# Reading a nanobody interface on a cobalamin adenosyltransferase-like protein

A phenylalanine ring stands out on a helical surface rich in charged side chains. This is our site on the target, a cobalamin adenosyltransferase-like domain-containing protein from a marine metagenome.

Target sequence: MGTNEIVSKSSLEIHVLGDLDELSSVLGMVKVAGQTEELKSNIENIQNDLFNIGGEVALGNSGNELLKEDRIDILEKEIENINEHLPPLKEFLLPGENELSSKIHHARSVCRRAERSLVALMEKKSYRHIWIQYLNRLSDYLFVLARQSGKGEGQSERMWKRE

Starting nanobody (VHH): QVQLVESGGGSVQAGGSLRLSCAASGSALKYYSFGWFRQAPGKEREGVAALSAEKDKTYYADSVKGRFTVSLDNAKNTVYLQMNSLKPEDTALYYCAARYGFSLLLLNADIWDYWGQGTQVTVSA

Nothing here is measured in a laboratory; structures and binding outcomes alike are computed. Numbering runs sequentially along each chain and follows no antibody scheme.

## 1. Y31D and Y100T

What happens when the binder gives up two tyrosines, through Y31D in CDR1 and Y100T in CDR3?

Prediction: The candidate binds far worse. In the parent sequence, Y31 rests on target H129, while Y100 lies against target V119 and I132 and hydrogen-bonds through its backbone to target N136. No reliable pose remains, perhaps because both replacements offer much less surface.

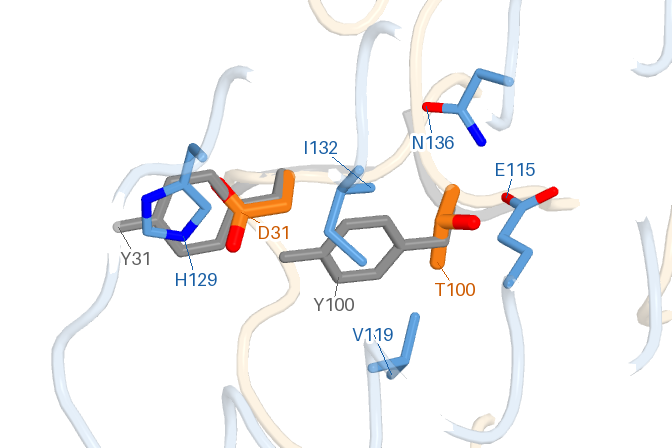
Y100T and Y31D are overlaid on the earlier pose near target V119, H129 and I132, with old side chains gray, new ones orange and target residues blue. The close-ups each come from a single predicted structure, whose polar contacts are dashed; the text follows the consensus of the predictions, so the two can differ.

## 2. S27D, Y100R and L104S

How does S27D in CDR1 fare alongside Y100R and L104S in CDR3?

Prediction: It binds better, and this candidate becomes the parent sequence. Binder R100 keeps the contact with target V119 and the backbone bond to N136, while binder R99 gains a hydrogen bond to that same asparagine. Yet D27 trades a hydrogen bond with target E123 for a close like charge, and S104 only grazes target I79 and E80, where leucine packed. These mixed changes do not clearly explain the gain.

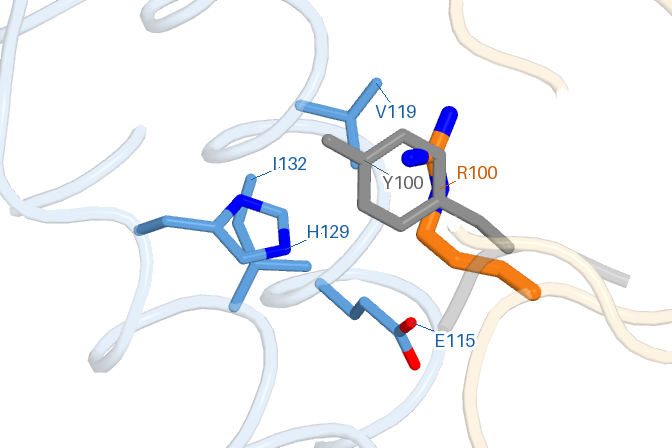
Y100R is shown with target E115, V119, H129 and I132.

## 3. F102W and D113E

What if two CDR3 side chains grow, through F102W and D113E?

Prediction: Binding is worse. Tryptophan lies against target E76 and R137 as phenylalanine does, and E113 keeps the salt bridge to target R112 while adding packing. Binder E54, however, loses its hydrogen bond to target Q133, a possible indirect cost.

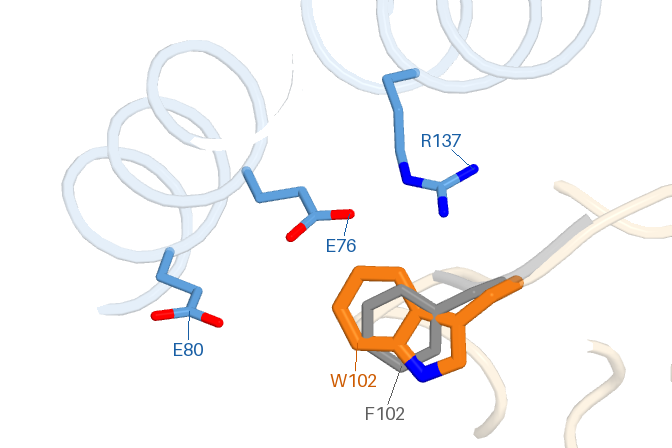
F102W appears beside target E76, E80 and R137.

## 4. Y31P and F102I

How does the binder respond to Y31P and F102I?

Prediction: It binds worse. Proline has no lasting contact where tyrosine met target H129. I102 packs against target R137 and adds a backbone bond to it, but leaves target E76. In CDR2, binder E54 and K55 lose their respective salt bridges to target R137 and E76, which plausibly contributes.

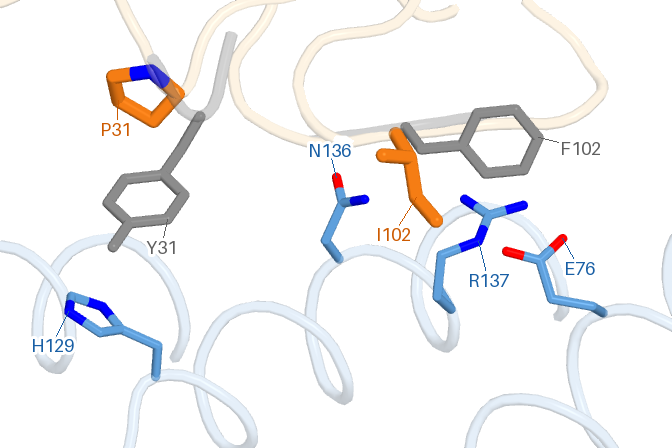
F102I and Y31P are drawn with target E76, H129 and R137.

## 5. E54T and L105M

What follows from pairing E54T in CDR2 with L105M in CDR3?

Prediction: The pair binds far worse, with no dependable pose. In the parent sequence, E54 bonds to target Q133 and R137, and L105 nestles among target I79, N83, D140, F143 and V144. Threonine lacks the charge for a salt bridge, and flexible methionine may fit less snugly than leucine.

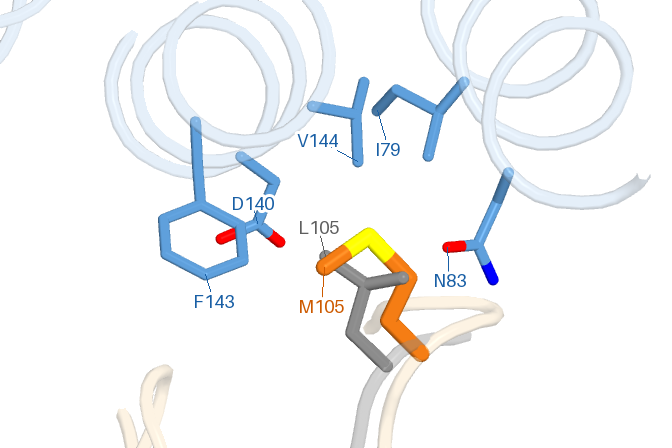
L105M sits among target I79, N83, D140, F143 and V144.

## 6. E54S and L105Y

And if the same positions take E54S and L105Y?

Prediction: This candidate also binds far worse and cannot be placed reliably. Serine cannot balance the charge of target R137, and tyrosine may be too large for leucine's place. Either could be responsible.

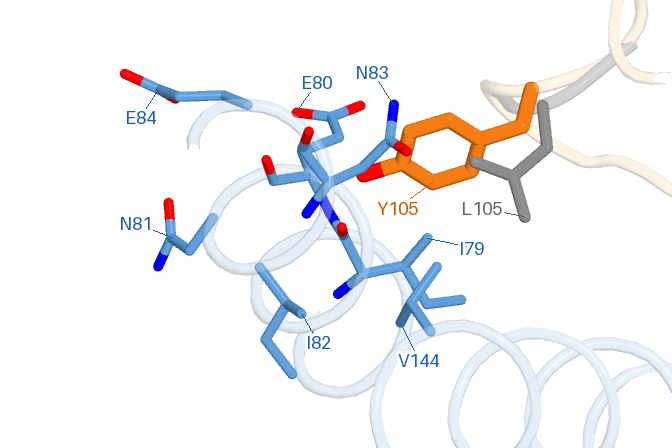
L105Y is overlaid on the earlier pose near target I79, N83 and V144.

## 7. D27L and L105A

Where do D27L and L105A take the binder?

Prediction: Binding is far worse, and the pose is uncertain. L27 removes a like charge near target E123, while alanine strips away most of the side chain that meets target I79, F143 and V144. With binder E54 unchanged, suspicion falls on position 105, though D27L is not excluded.

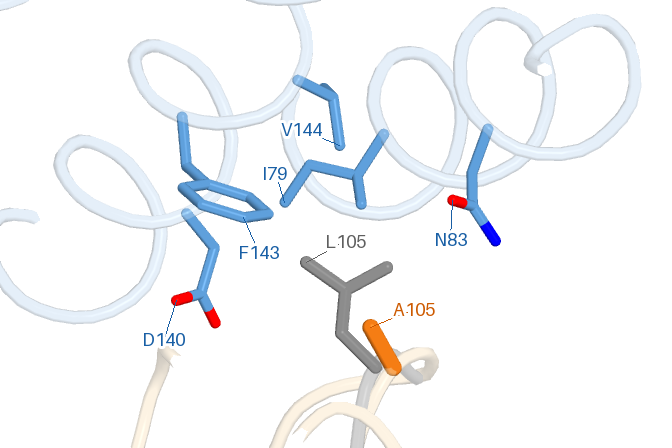
L105A is laid onto the earlier pose beside target I79, F143 and V144.

## 8. Y31R, L105K and I111F

What do you expect from Y31R, L105K and I111F together?

Prediction: They bind far worse, leaving no trustworthy pose. Lysine would bring charge into the largely nonpolar seat of binder L105, probably at a cost. Arginine also replaces the ring against target H129, and F111 adds CDR3 bulk where isoleucine meets target F143.

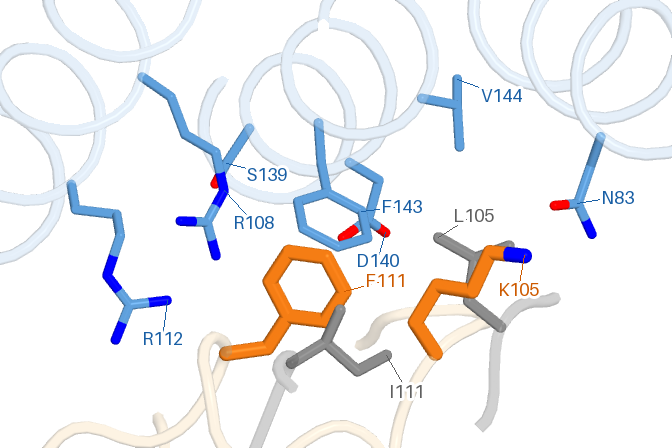
L105K and I111F appear with target N83, R108, D140 and F143.

## 9. F102Y, S104L and L105I

How about F102Y, S104L and L105I, all within CDR3?

Prediction: The candidate binds far worse, and its placement is unresolved. Y102 adds a hydroxyl to the ring facing target E76 and R137, and L104 restores the starting residue. Isoleucine branches closer to the backbone than leucine, so shape may matter at 105 as well as hydrophobicity.

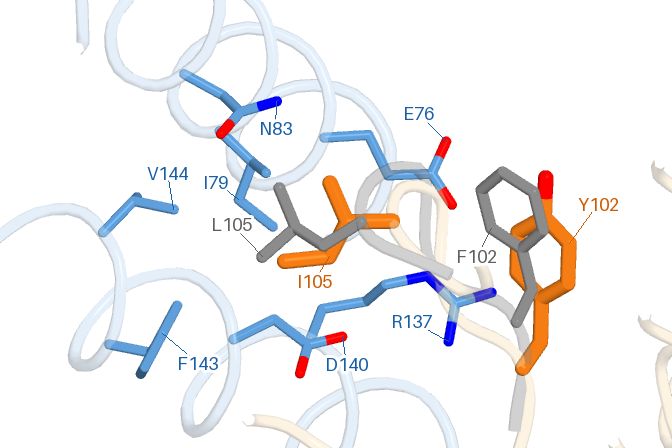
L105I and F102Y are shown with target E76, I79, R137 and F143.

## 10. S103Y and I111Y

What do two more CDR3 tyrosines, S103Y and I111Y, do?

Prediction: Far worse binding follows, without a credible pose. In the parent sequence, S103 hydrogen-bonds to target D140 and I111 touches target F143. Large rings may crowd either spot.

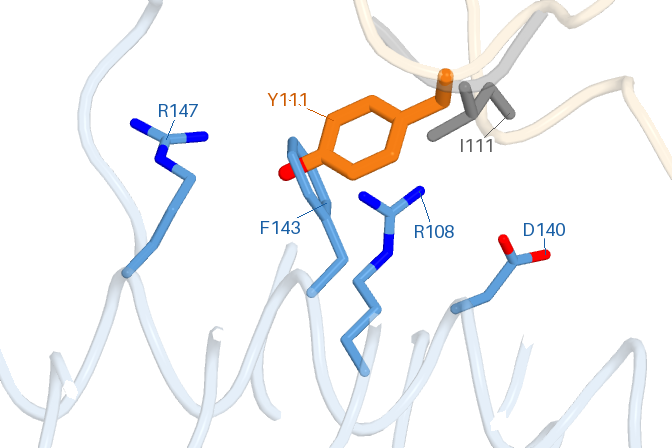
I111Y is overlaid on the earlier pose near target R108, D140, F143 and R147.

## 11. E54D, R100K and G101D

What if E54D and R100K preserve their charges while G101D adds one?

Prediction: The binder fares far worse and has no settled pose. Aspartate at 54 may fall short of target R137, and lysine may meet target V119 differently. Binder G101 just brushes target N136 and R137, so a side chain there could clash or restrict the loop.

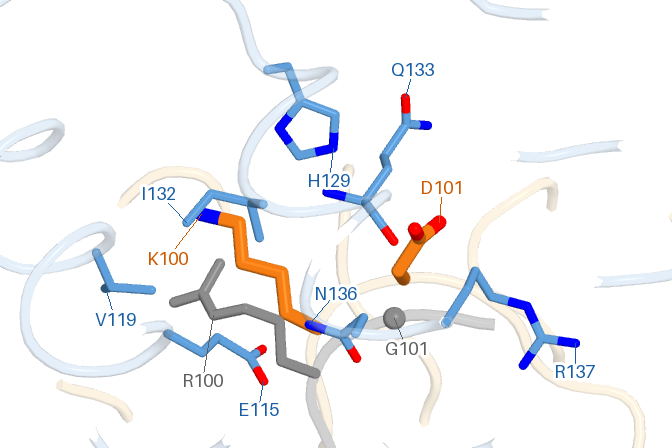
R100K and G101D are drawn near target V119, N136 and R137.

## 12. D27S and F102W

How does F102W fare when its partner is D27S?

Prediction: This pair binds better and becomes the parent sequence. S27 makes no persistent contact but removes the negative charge beside target E123. W102 keeps the packing against target E76 and R137 and adds a backbone bond to R137, although binder R99 loses its bond to target N136. Candidate 3 also carries F102W, so the accompanying replacement appears to matter.

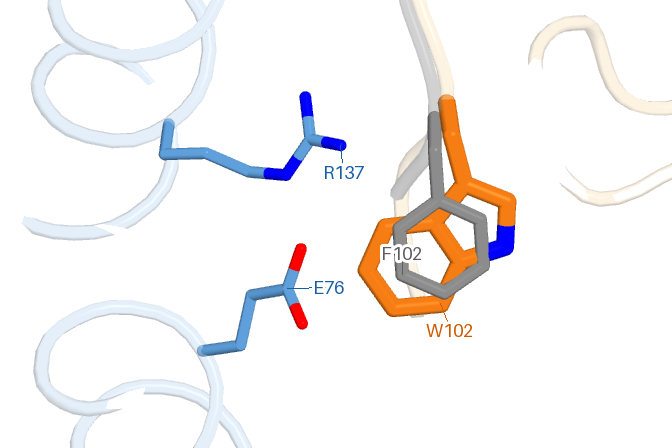
F102W is shown against target E76 and R137.

## 13. S103K and S104N

What comes of replacing neighboring serines with S103K and S104N?

Prediction: The candidate binds far worse, and no reliable pose emerges. Lysine might seem a partner for target D140, but the serine that hydrogen-bonds there is much shorter. Limited room at 103 would fit candidate 10 too, though N104 may contribute near target I79 and E80.

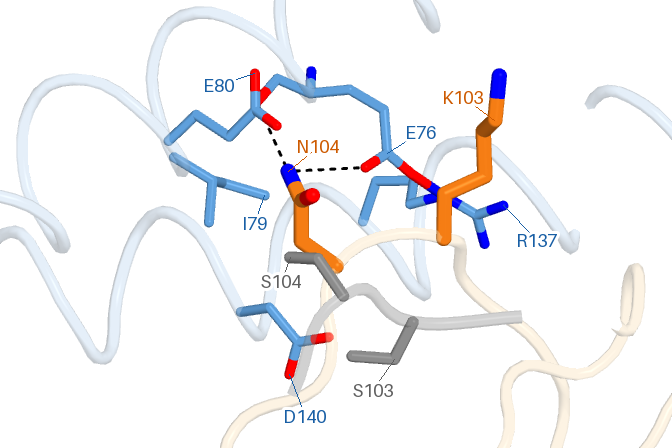
S104N and S103K appear with target I79, E80 and D140.

## 14. R100Y and W102D

Suppose R100Y restores a tyrosine while W102D introduces an acid: what then?

Prediction: Binding is worse, and the pose shifts. Y100 now meets target R116 instead of V119. D102 makes backbone bonds to target N136 and R137 but loses the ring's packing. Both CDR2 salt bridges disappear and binder L105 leaves target I79, so the cost seems to spread across the interface.

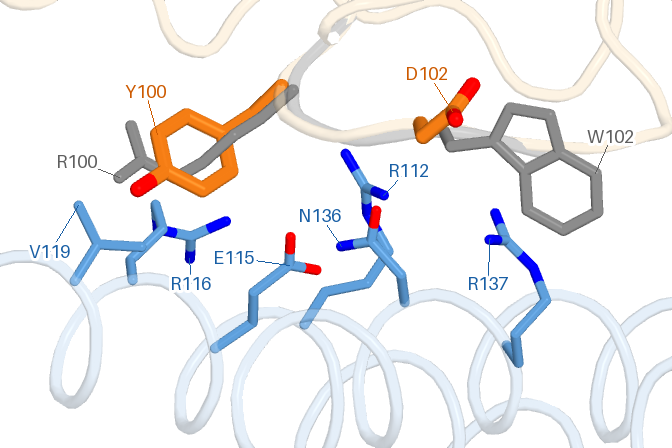
R100Y and W102D are shown near target R116, V119, N136 and R137, with the old binder laid onto the new pose.

## 15. K55R and R100Y

What if R100Y comes with K55R instead?

Prediction: It binds far worse. Y100 keeps the backbone bond to target N136 and exchanges target V119 for I132. R55, though still positive, loses the salt bridge to target E76, and binder E54 loses its own to target R137. Charge alone seems insufficient to hold these pairs.

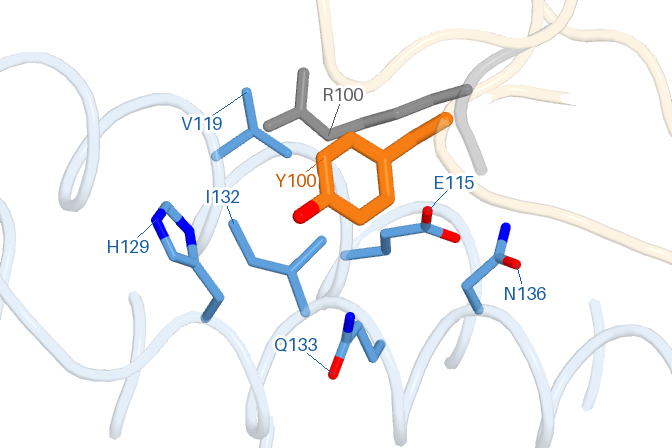
R100Y is drawn with target V119, I132 and N136.

## 16. W102Y and N108I

How do W102Y and N108I in CDR3 compare with the parent sequence?

Prediction: The candidate binds better, and both replacements are kept. Y102 still lies against target E76 and R137, without the backbone bond. I108 meets target F143 as asparagine did, and its nonpolar surface may suit the ring better. Binder R99 regains its bond to target N136, while L105 loses contact with target F143. Neither replacement can be credited alone.

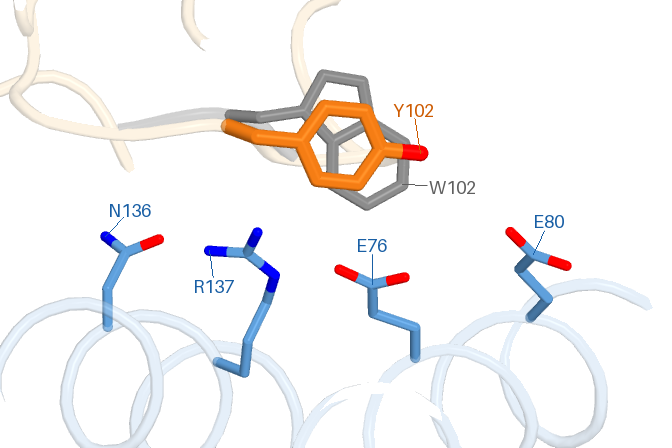
W102Y appears beside target E76, E80, N136 and R137.

## What does this target want?

Candidate 16 is the best overall. It carries Y100R, F102Y, L104S and N108I, has a confidently modelled interface, and is predicted to bind far better than the start.

Final sequence: QVQLVESGGGSVQAGGSLRLSCAASGSALKYYSFGWFRQAPGKEREGVAALSAEKDKTYYADSVKGRFTVSLDNAKNTVYLQMNSLKPEDTALYYCAARRGYSSLLLIADIWDYWGQGTQVTVSA

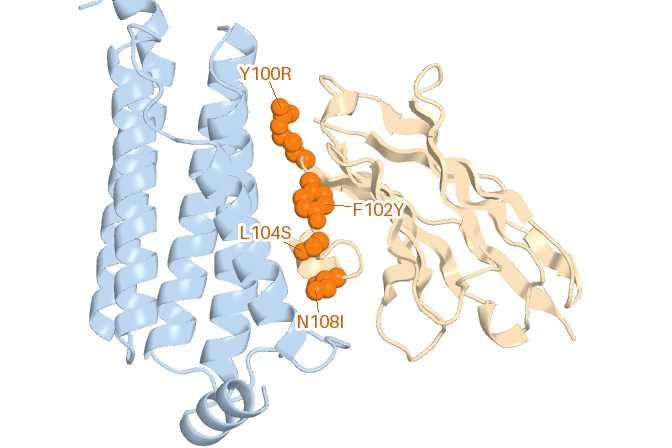
The final complex shows the target in pale blue and the binder in pale orange, with side chains that differ from the start as orange spheres.

The predictions favor an interface led by CDR3: leucine at 105 against target I79 and V144, isoleucines at 108 and 111 on target F143, an aromatic ring at 102 across target E76 and R137, and arginine at 100 beside target V119. A small serine at 103 bonds to target D140. Around these, binder E54, K55, R99 and D113 form salt bridges with target R137, E76, D140 and R112, respectively, while binder Y31 rests on target H129.

The predictions disfavor candidates that replace binder L105 or Y31, enlarge G101 or S103, remove the ring at 102, or disturb the CDR2 salt bridges, even with similar side chains. Because every candidate combines replacements, each preference remains an inference.